Researcher: Which surface of the target does this nanobody cover? The target is a CoA-binding protein from the Terrabacteria group.

Target sequence: MANAIAVIGASSNPRKYGNIALKAWRETPWTVYAVNPREDEIEGTPAYDSVLDIPGEVDFATLYVPPRVGFEVADEVIEKGVGAVYLNPGTESPELRRKLEDAGIEVIEACSIIASRQFR

Starting nanobody: EVQLVESGGGLVQAGGSLRLSCAASGSISTIYQIGWYRQAPGKQRVVVASIFSRGLTWYSNSVKGRFTISRDNAKNTVYLQMNSLKPEDTAVYYCWLFTARDKDYWGQGTQVTVSS

Predicted structure:
Amino acid sequence: MANAIAVIGASSNPRKYGNIALKAWRETPWTVYAVNPREDEIEGTPAYDSVLDIPGEVDFATLYVPPRVGFEVADEVIEKGVGAVYLNPGTESPELRRKLEDAGIEVIEACSIIASRQFR
Amino acid sequence: EVQLVESGGGLVQAGGSLRLSCAASGSISTIYQIGWYRQAPGKQRVVVASIFSRGLTWYSNSVKGRFTISRDNAKNTVYLQMNSLKPEDTAVYYCWLFTARDKDYWGQGTQVTVSS
């Protein structure tokens, strides 16, 4: 059962996609976690330093981080046991995709804001 | 162009089973996700089951344990096995395909009616 998503690179800045994505996924029945080690709270919800700090299972992650950070985050996503990852436009690379897929993770190279609409 | 055609709907008594099929045809780019939505009278269309490109499945809480999504890549067909059907499962069921470049495609829908 997929019922939780982590927005990695969530932001309190409403002009950034990490903020827009957090709000878009909150329009769904999913539990939505914000991950940003530089913020304590985003849009009224706690922000975790890492996906590993989230209490409970995380079924999906969506990445809104610079490419360098994406590689570091990938290790945490793999360790957490995330089932699927959205690599949003501009965040994807063949190396990152391969790293995640080699670990058994479904990789979706698509905008997760648009994808959230399937869930409402 | 992609076409999705659903079949297998019908009238069934509560507790019964149905198997829906969705046949895909046309030029299909990279498929990320195939899913089933349903729309009950007067309600919004909602997703009930999905299968991702590497086989990960997802089910809404209302159908988990009763519905099973599967695919047959040789026939370009996706199935929804619906067991232990309830009157609240009555809806038009739509096949949905999500592909590269954020494109999606919808079938025409097939009616499922579960009588008490």

Modeller: It covers the target strand from Glu106 to Glu109, nearby Phe60 and Trp30, and a helix bearing Gln118 and Phe119. The binder's CDR2 makes backbone hydrogen bonds with Glu106, while its Gln33, Tyr37, Val47 and Trp96 meet the helix. All structures and outcomes here are computed predictions, with nothing measured in a lab. Numbering is sequential along each chain, not by an antibody scheme.

Researcher: The first round changes binder tyrosine 32 to aspartate and aspartate 102 to methionine. Tyr32 rests against target Ile108 and Glu109, and Asp102 grazes Ala110 and Cys111. Characterise the effect on binding.

Modeller: Unfavourable: predicted binding suffers relative to the parent sequence, meaning the best design so far. No reliable pose emerges. Aspartate might repel target Glu109, but neither substitution is isolated.

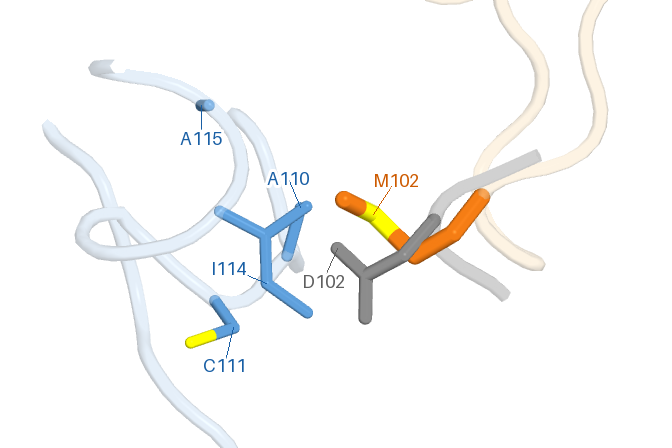
Binder aspartate 102 to methionine, with the old side chain gray, the new one orange, and target Ala110, Cys111, Ile114 and Ala115 blue. In every panel, a dashed line is a polar contact in that particular model; the description keeps to bonds found in a majority of the models.

Researcher: Binder Arg54 lies against target Glu101 and Glu106, with a backbone-mediated hydrogen bond to each. Does the nanobody bind better with arginine 54 to leucine?

Modeller: No, it is predicted to bind worse. Leucine's contacts are uncertain, but removing a positive, hydrogen-bonding side chain beside two glutamates is a plausible cost.

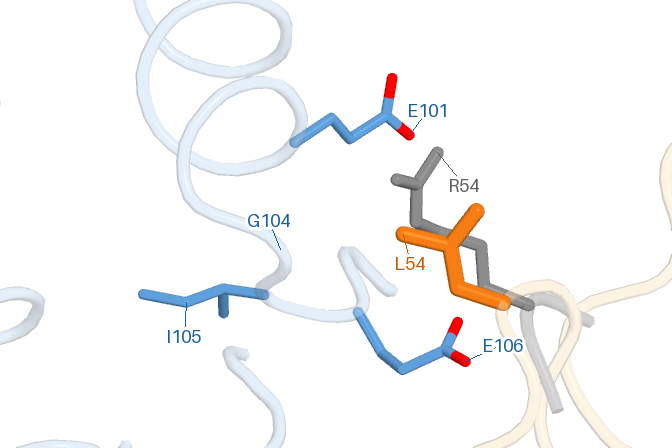
Binder arginine 54 to leucine, with target Glu101, Gly104, Ile105 and Glu106.

Researcher: What is your verdict on binder aspartate 102 to phenylalanine, where the aspartate only brushes target Ala110 and Cys111: help, hindrance or neither?

Modeller: A predicted hindrance. The variant has no dependable pose, and the aspartate's slight contacts do not explain the loss.

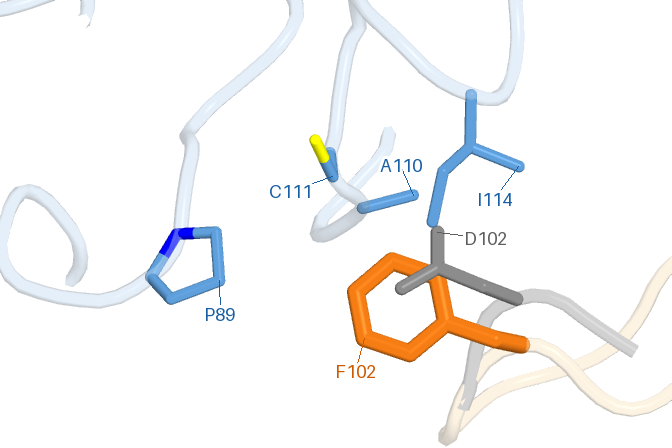
Binder aspartate 102 to phenylalanine, with target Pro89, Ala110, Cys111 and Ile114.

Researcher: Take binder tyrosine 32 to tryptophan with arginine 54 to aspartate. The tyrosine meets target Ile108 and Glu109, the arginine Glu101 and Glu106. What is the effect?

Modeller: Very unfavourable: modelled binding suffers greatly. The new contacts are unclear. Aspartate probably clashes in charge with the glutamates, though the bulkier tryptophan may contribute.

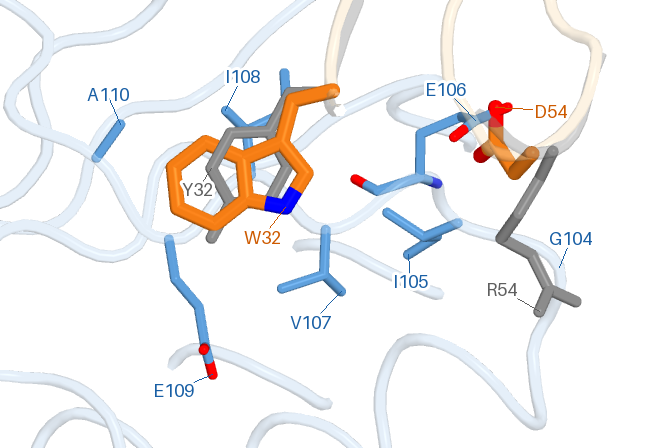
Binder tyrosine 32 to tryptophan and arginine 54 to aspartate, overlaid on the parent's pose beside target Gly104 through Ala110.

Researcher: Binder Trp58 sits against target Trp30 and Phe119. Is binding better with tryptophan 58 to phenylalanine?

Modeller: No, worse in the prediction. Without a trustworthy pose the cause stays open, but keeping an aromatic ring is apparently not enough.

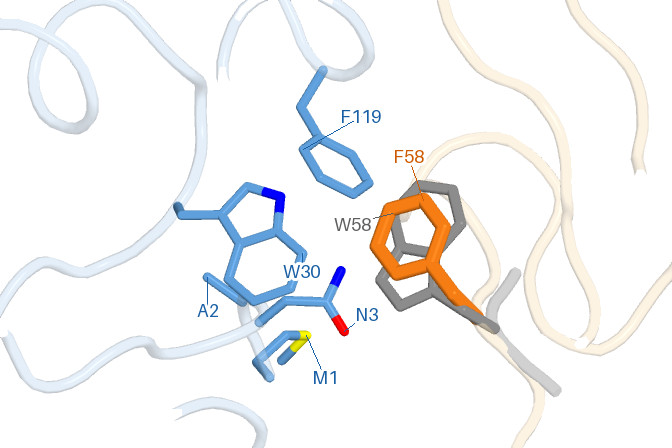
Binder tryptophan 58 to phenylalanine, with target Asn3, Trp30 and Phe119.

Researcher: Your verdict on binder arginine 54 to histidine, replacing the side chain that lies along target Glu101 and Glu106?

Modeller: A large predicted hindrance. Histidine cannot be placed with confidence. Being shorter and mostly uncharged, it likely supplies neither arginine's reach nor its attraction to acids.

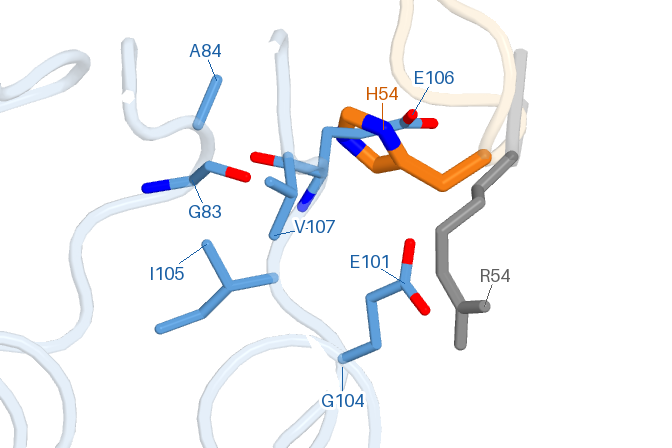
Binder arginine 54 to histidine, overlaid on the parent's pose near target Glu101, Gly104 and Glu106.

Researcher: Characterise binder glutamine 33 to histidine with leucine 56 to lysine. Gln33 hydrogen-bonds to target Gln118, while Leu56 leans on target Glu106 and shares a backbone hydrogen bond with it.

Modeller: Strongly unfavourable: computed binding falls sharply, and the pose is unsettled. The pair may disturb both helix and strand contacts, and I cannot divide the blame.

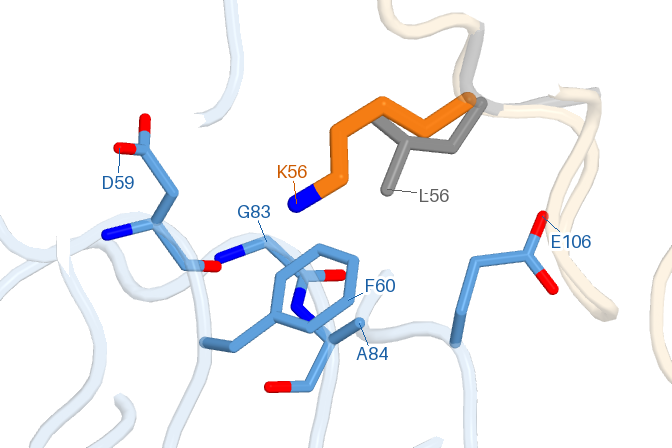
Binder leucine 56 to lysine, overlaid on the parent's pose near target Asp59, Phe60, Ala84 and Glu106.

Researcher: Does it bind better with binder phenylalanine 52 to glutamine and arginine 54 to glutamine? Phe52 covers target Phe60, Glu106 and Ile108, and Arg54 meets Glu101 and Glu106.

Modeller: No, it is expected to bind far worse, and no firm pose is found. Losing a hydrophobic ring, a positive charge or both could account for that.

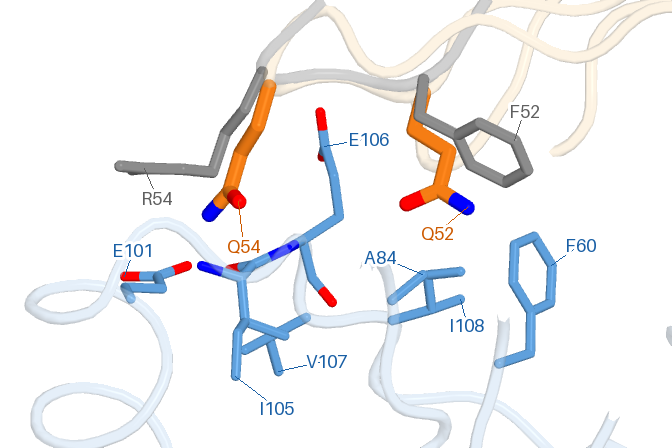
Binder phenylalanine 52 and arginine 54, each to glutamine, overlaid on the parent's pose near target Phe60, Glu101, Glu106 and Ile108.

Researcher: This round pairs binder glutamine 33 to tyrosine with arginine 54 to lysine. The old residues hydrogen-bond to target Gln118 and the Glu101 backbone, respectively. Help, hindrance or neither?

Modeller: A major hindrance, as modelled, with the new contacts unresolved. Tyrosine may crowd the helix, or lysine may keep the charge yet miss arginine's hydrogen-bonding geometry.

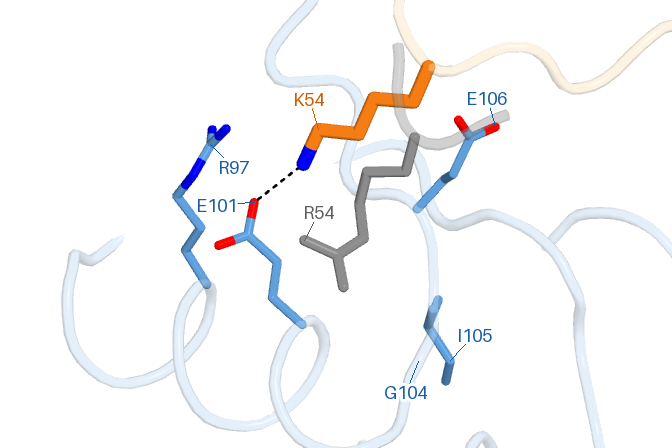
Binder arginine 54 to lysine, with target Arg97, Glu101 and Glu106.

Researcher: In the binder's CDR3, Phe98 presses on target Ala110. Characterise phenylalanine 98 to isoleucine.

Modeller: Very unfavourable: predicted binding suffers heavily. No pose is convincing, but both residues are hydrophobic, which suggests that the ring's reach or flat shape matters.

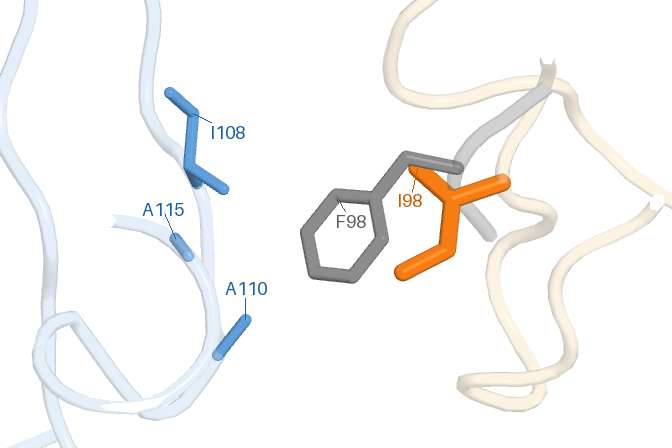
Binder phenylalanine 98 to isoleucine, overlaid on the parent's pose near target Ile108, Ala110 and Ala115.

Researcher: Binder Ser50 only just reaches target Gln118. Is binding better with serine 50 to aspartate?

Modeller: No, predicted binding is worse, and the placement is uncertain. That faint contact explains little, though partly burying a charge could be costly.

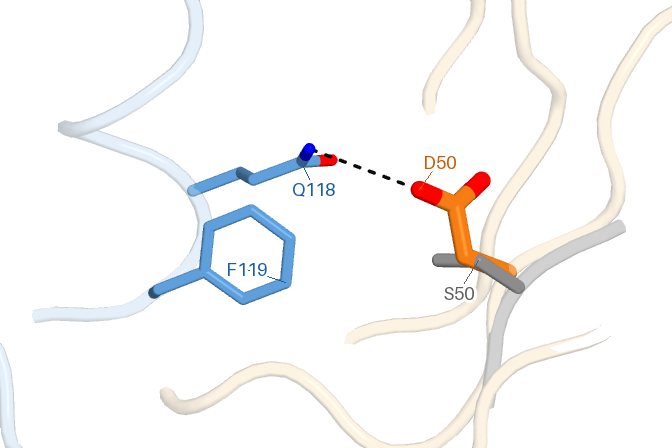
Binder serine 50 to aspartate, with target Gln118 and Phe119.

Researcher: Your verdict on binder leucine 56 to valine? The leucine holds target Glu106 through packing and a backbone hydrogen bond.

Modeller: A large hindrance in the prediction, with no secure pose. Valine is shorter and branches next to the backbone, so it may fit poorly against the target strand.

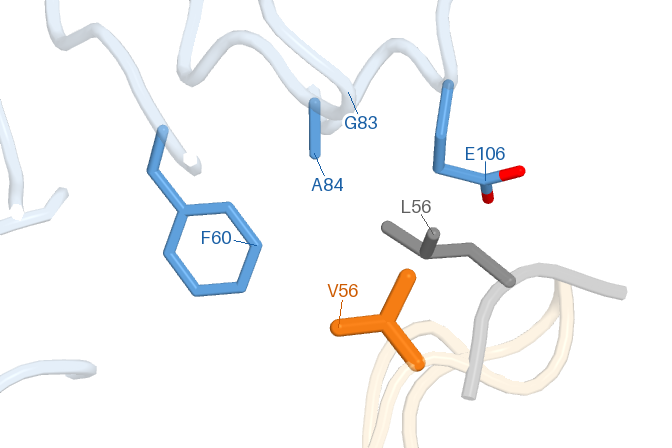
Binder leucine 56 to valine, with target Phe60, Gly83, Ala84 and Glu106.

Researcher: What is the effect of binder tryptophan 58 to valine, replacing the rings that touch target Trp30 and Phe119?

Modeller: Neutral: predicted binding is essentially unaltered, and the parent sequence stays. Val58 keeps both partners, and it and binder Leu56 now touch target Phe60. That repacking may offset the lost rings. Since phenylalanine fares worse, size alone does not explain this position.

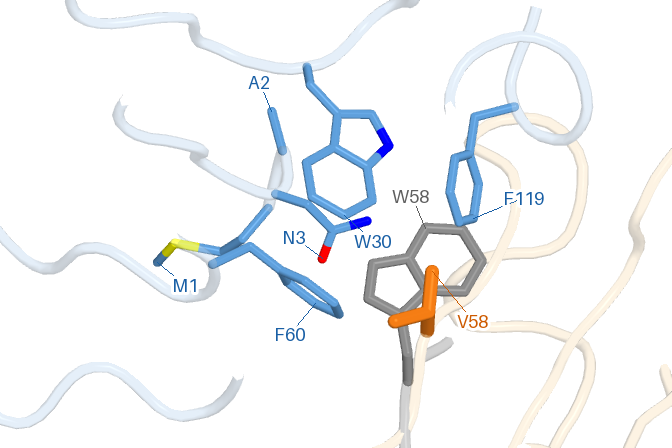
Binder tryptophan 58 to valine, with target Asn3, Trp30, Phe60 and Phe119.

Researcher: Binder Ser53 makes backbone and side-chain hydrogen bonds to target Glu106. Does serine 53 to glutamate improve binding?

Modeller: No, it is predicted to be about the same, so it is not kept. The backbone bond survives, the side-chain bond goes, and Glu53 nears the like-charged target Glu101. Gains elsewhere may compensate: binder Gln33 hydrogen-bonds to target Tyr86, and binder Phe52 and Phe98 reach target Ala84 and Ile108, respectively.

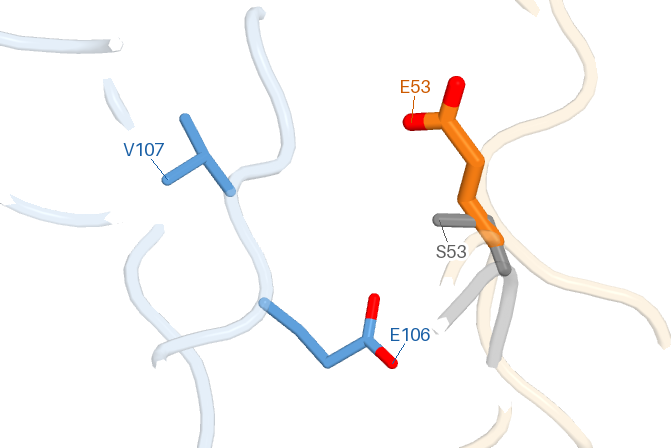
Binder serine 53 to glutamate, with target Glu106 and Val107.

Researcher: Consider binder alanine 100 to glycine with arginine 101 to glycine. Neither old CDR3 residue steadily touches the target. Help, hindrance or neither?

Modeller: A large predicted help, and this becomes the parent sequence. Gly100 merely grazes target Ala110, and Gly101 target Ile114, so their contacts do not explain the gain. Glycines may let the loop settle into a better shape, or removing arginine may relieve crowding. Neither substitution can take the credit alone.

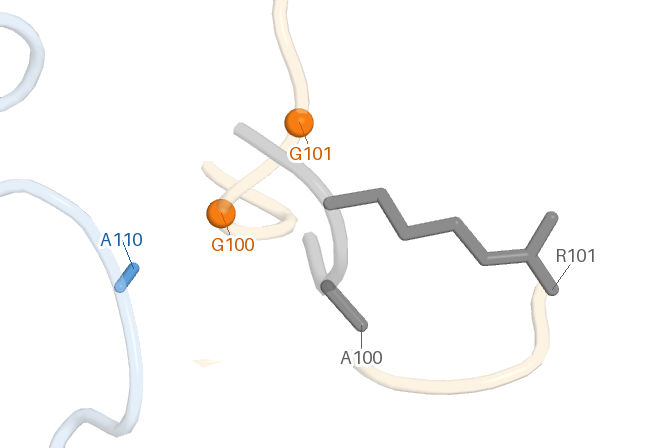
Binder alanine 100 to glycine and arginine 101 to glycine, with target Ala110.

Researcher: In this parent sequence, binder Tyr32 rests on target Ile108 and Glu109 and hydrogen-bonds to the Glu109 backbone. Characterise tyrosine 32 to lysine.

Modeller: Favourable: predicted binding improves, and the substitution is kept. Lys32 retains that hydrogen bond without the ring's packing. Binder Arg54 trades its bond to the target Glu101 backbone for a salt bridge with that residue. Binder Tyr37 loses a hydrogen bond to the target Gln118 backbone, and binder Leu56 loses contact with target Gly83. A positive charge plausibly suits this acidic strand, although Lys32 shows no salt bridge itself.

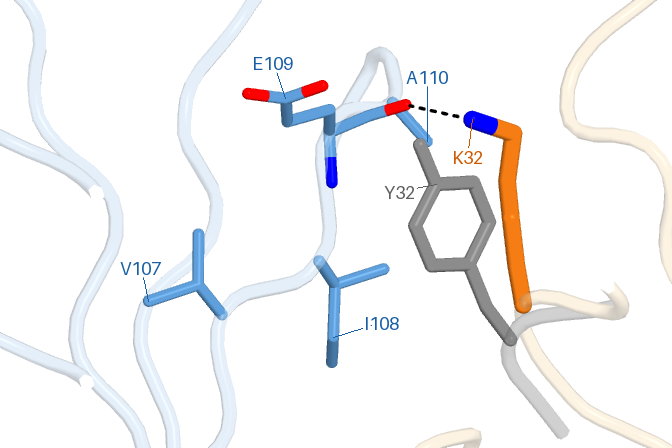
Binder tyrosine 32 to lysine, with target Val107, Ile108, Glu109 and Ala110.

Researcher: Which design is best overall?

Modeller: The one carrying tyrosine 32 to lysine, alanine 100 to glycine and arginine 101 to glycine. It is predicted to bind far better than the start, with a confidently modelled interface.

Final sequence: EVQLVESGGGLVQAGGSLRLSCAASGSISTIKQIGWYRQAPGKQRVVVASIFSRGLTWYSNSVKGRFTISRDNAKNTVYLQMNSLKPEDTAVYYCWLFTGGDKDYWGQGTQVTVSS

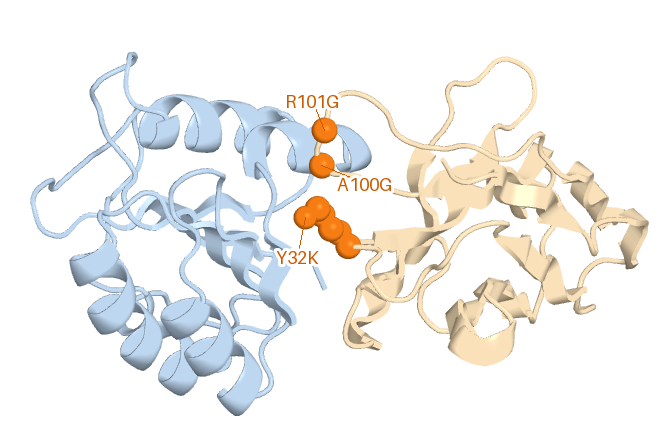
The whole final complex, with the target pale blue, the binder pale orange and side chains that differ from the start as orange spheres.

Researcher: What does this target want from a binder?

Modeller: The predictions favour binder residues 53 to 56 making backbone hydrogen bonds with target Glu106, with arginine at 54 beside the glutamates and leucine at 56. They also favour phenylalanine at binder 98, against target Ala110 and Ala115. Binder Phe52 covers target Phe60 and Ile108, and binder Gln33 bonds to target Gln118, though both are only changed in pairs. Binder Tyr37, Val47 and Trp96 line the helix but are untested.

At binder 58, tryptophan or valine serves, and 53 tolerates glutamate. The predicted gains come from lysine at 32 and the glycine pair at 100 and 101. The predictions argue against replacing binder Arg54, and against aspartate at 50, phenylalanine at 102, and even the conservative-looking valine at 56, phenylalanine at 58 and isoleucine at 98.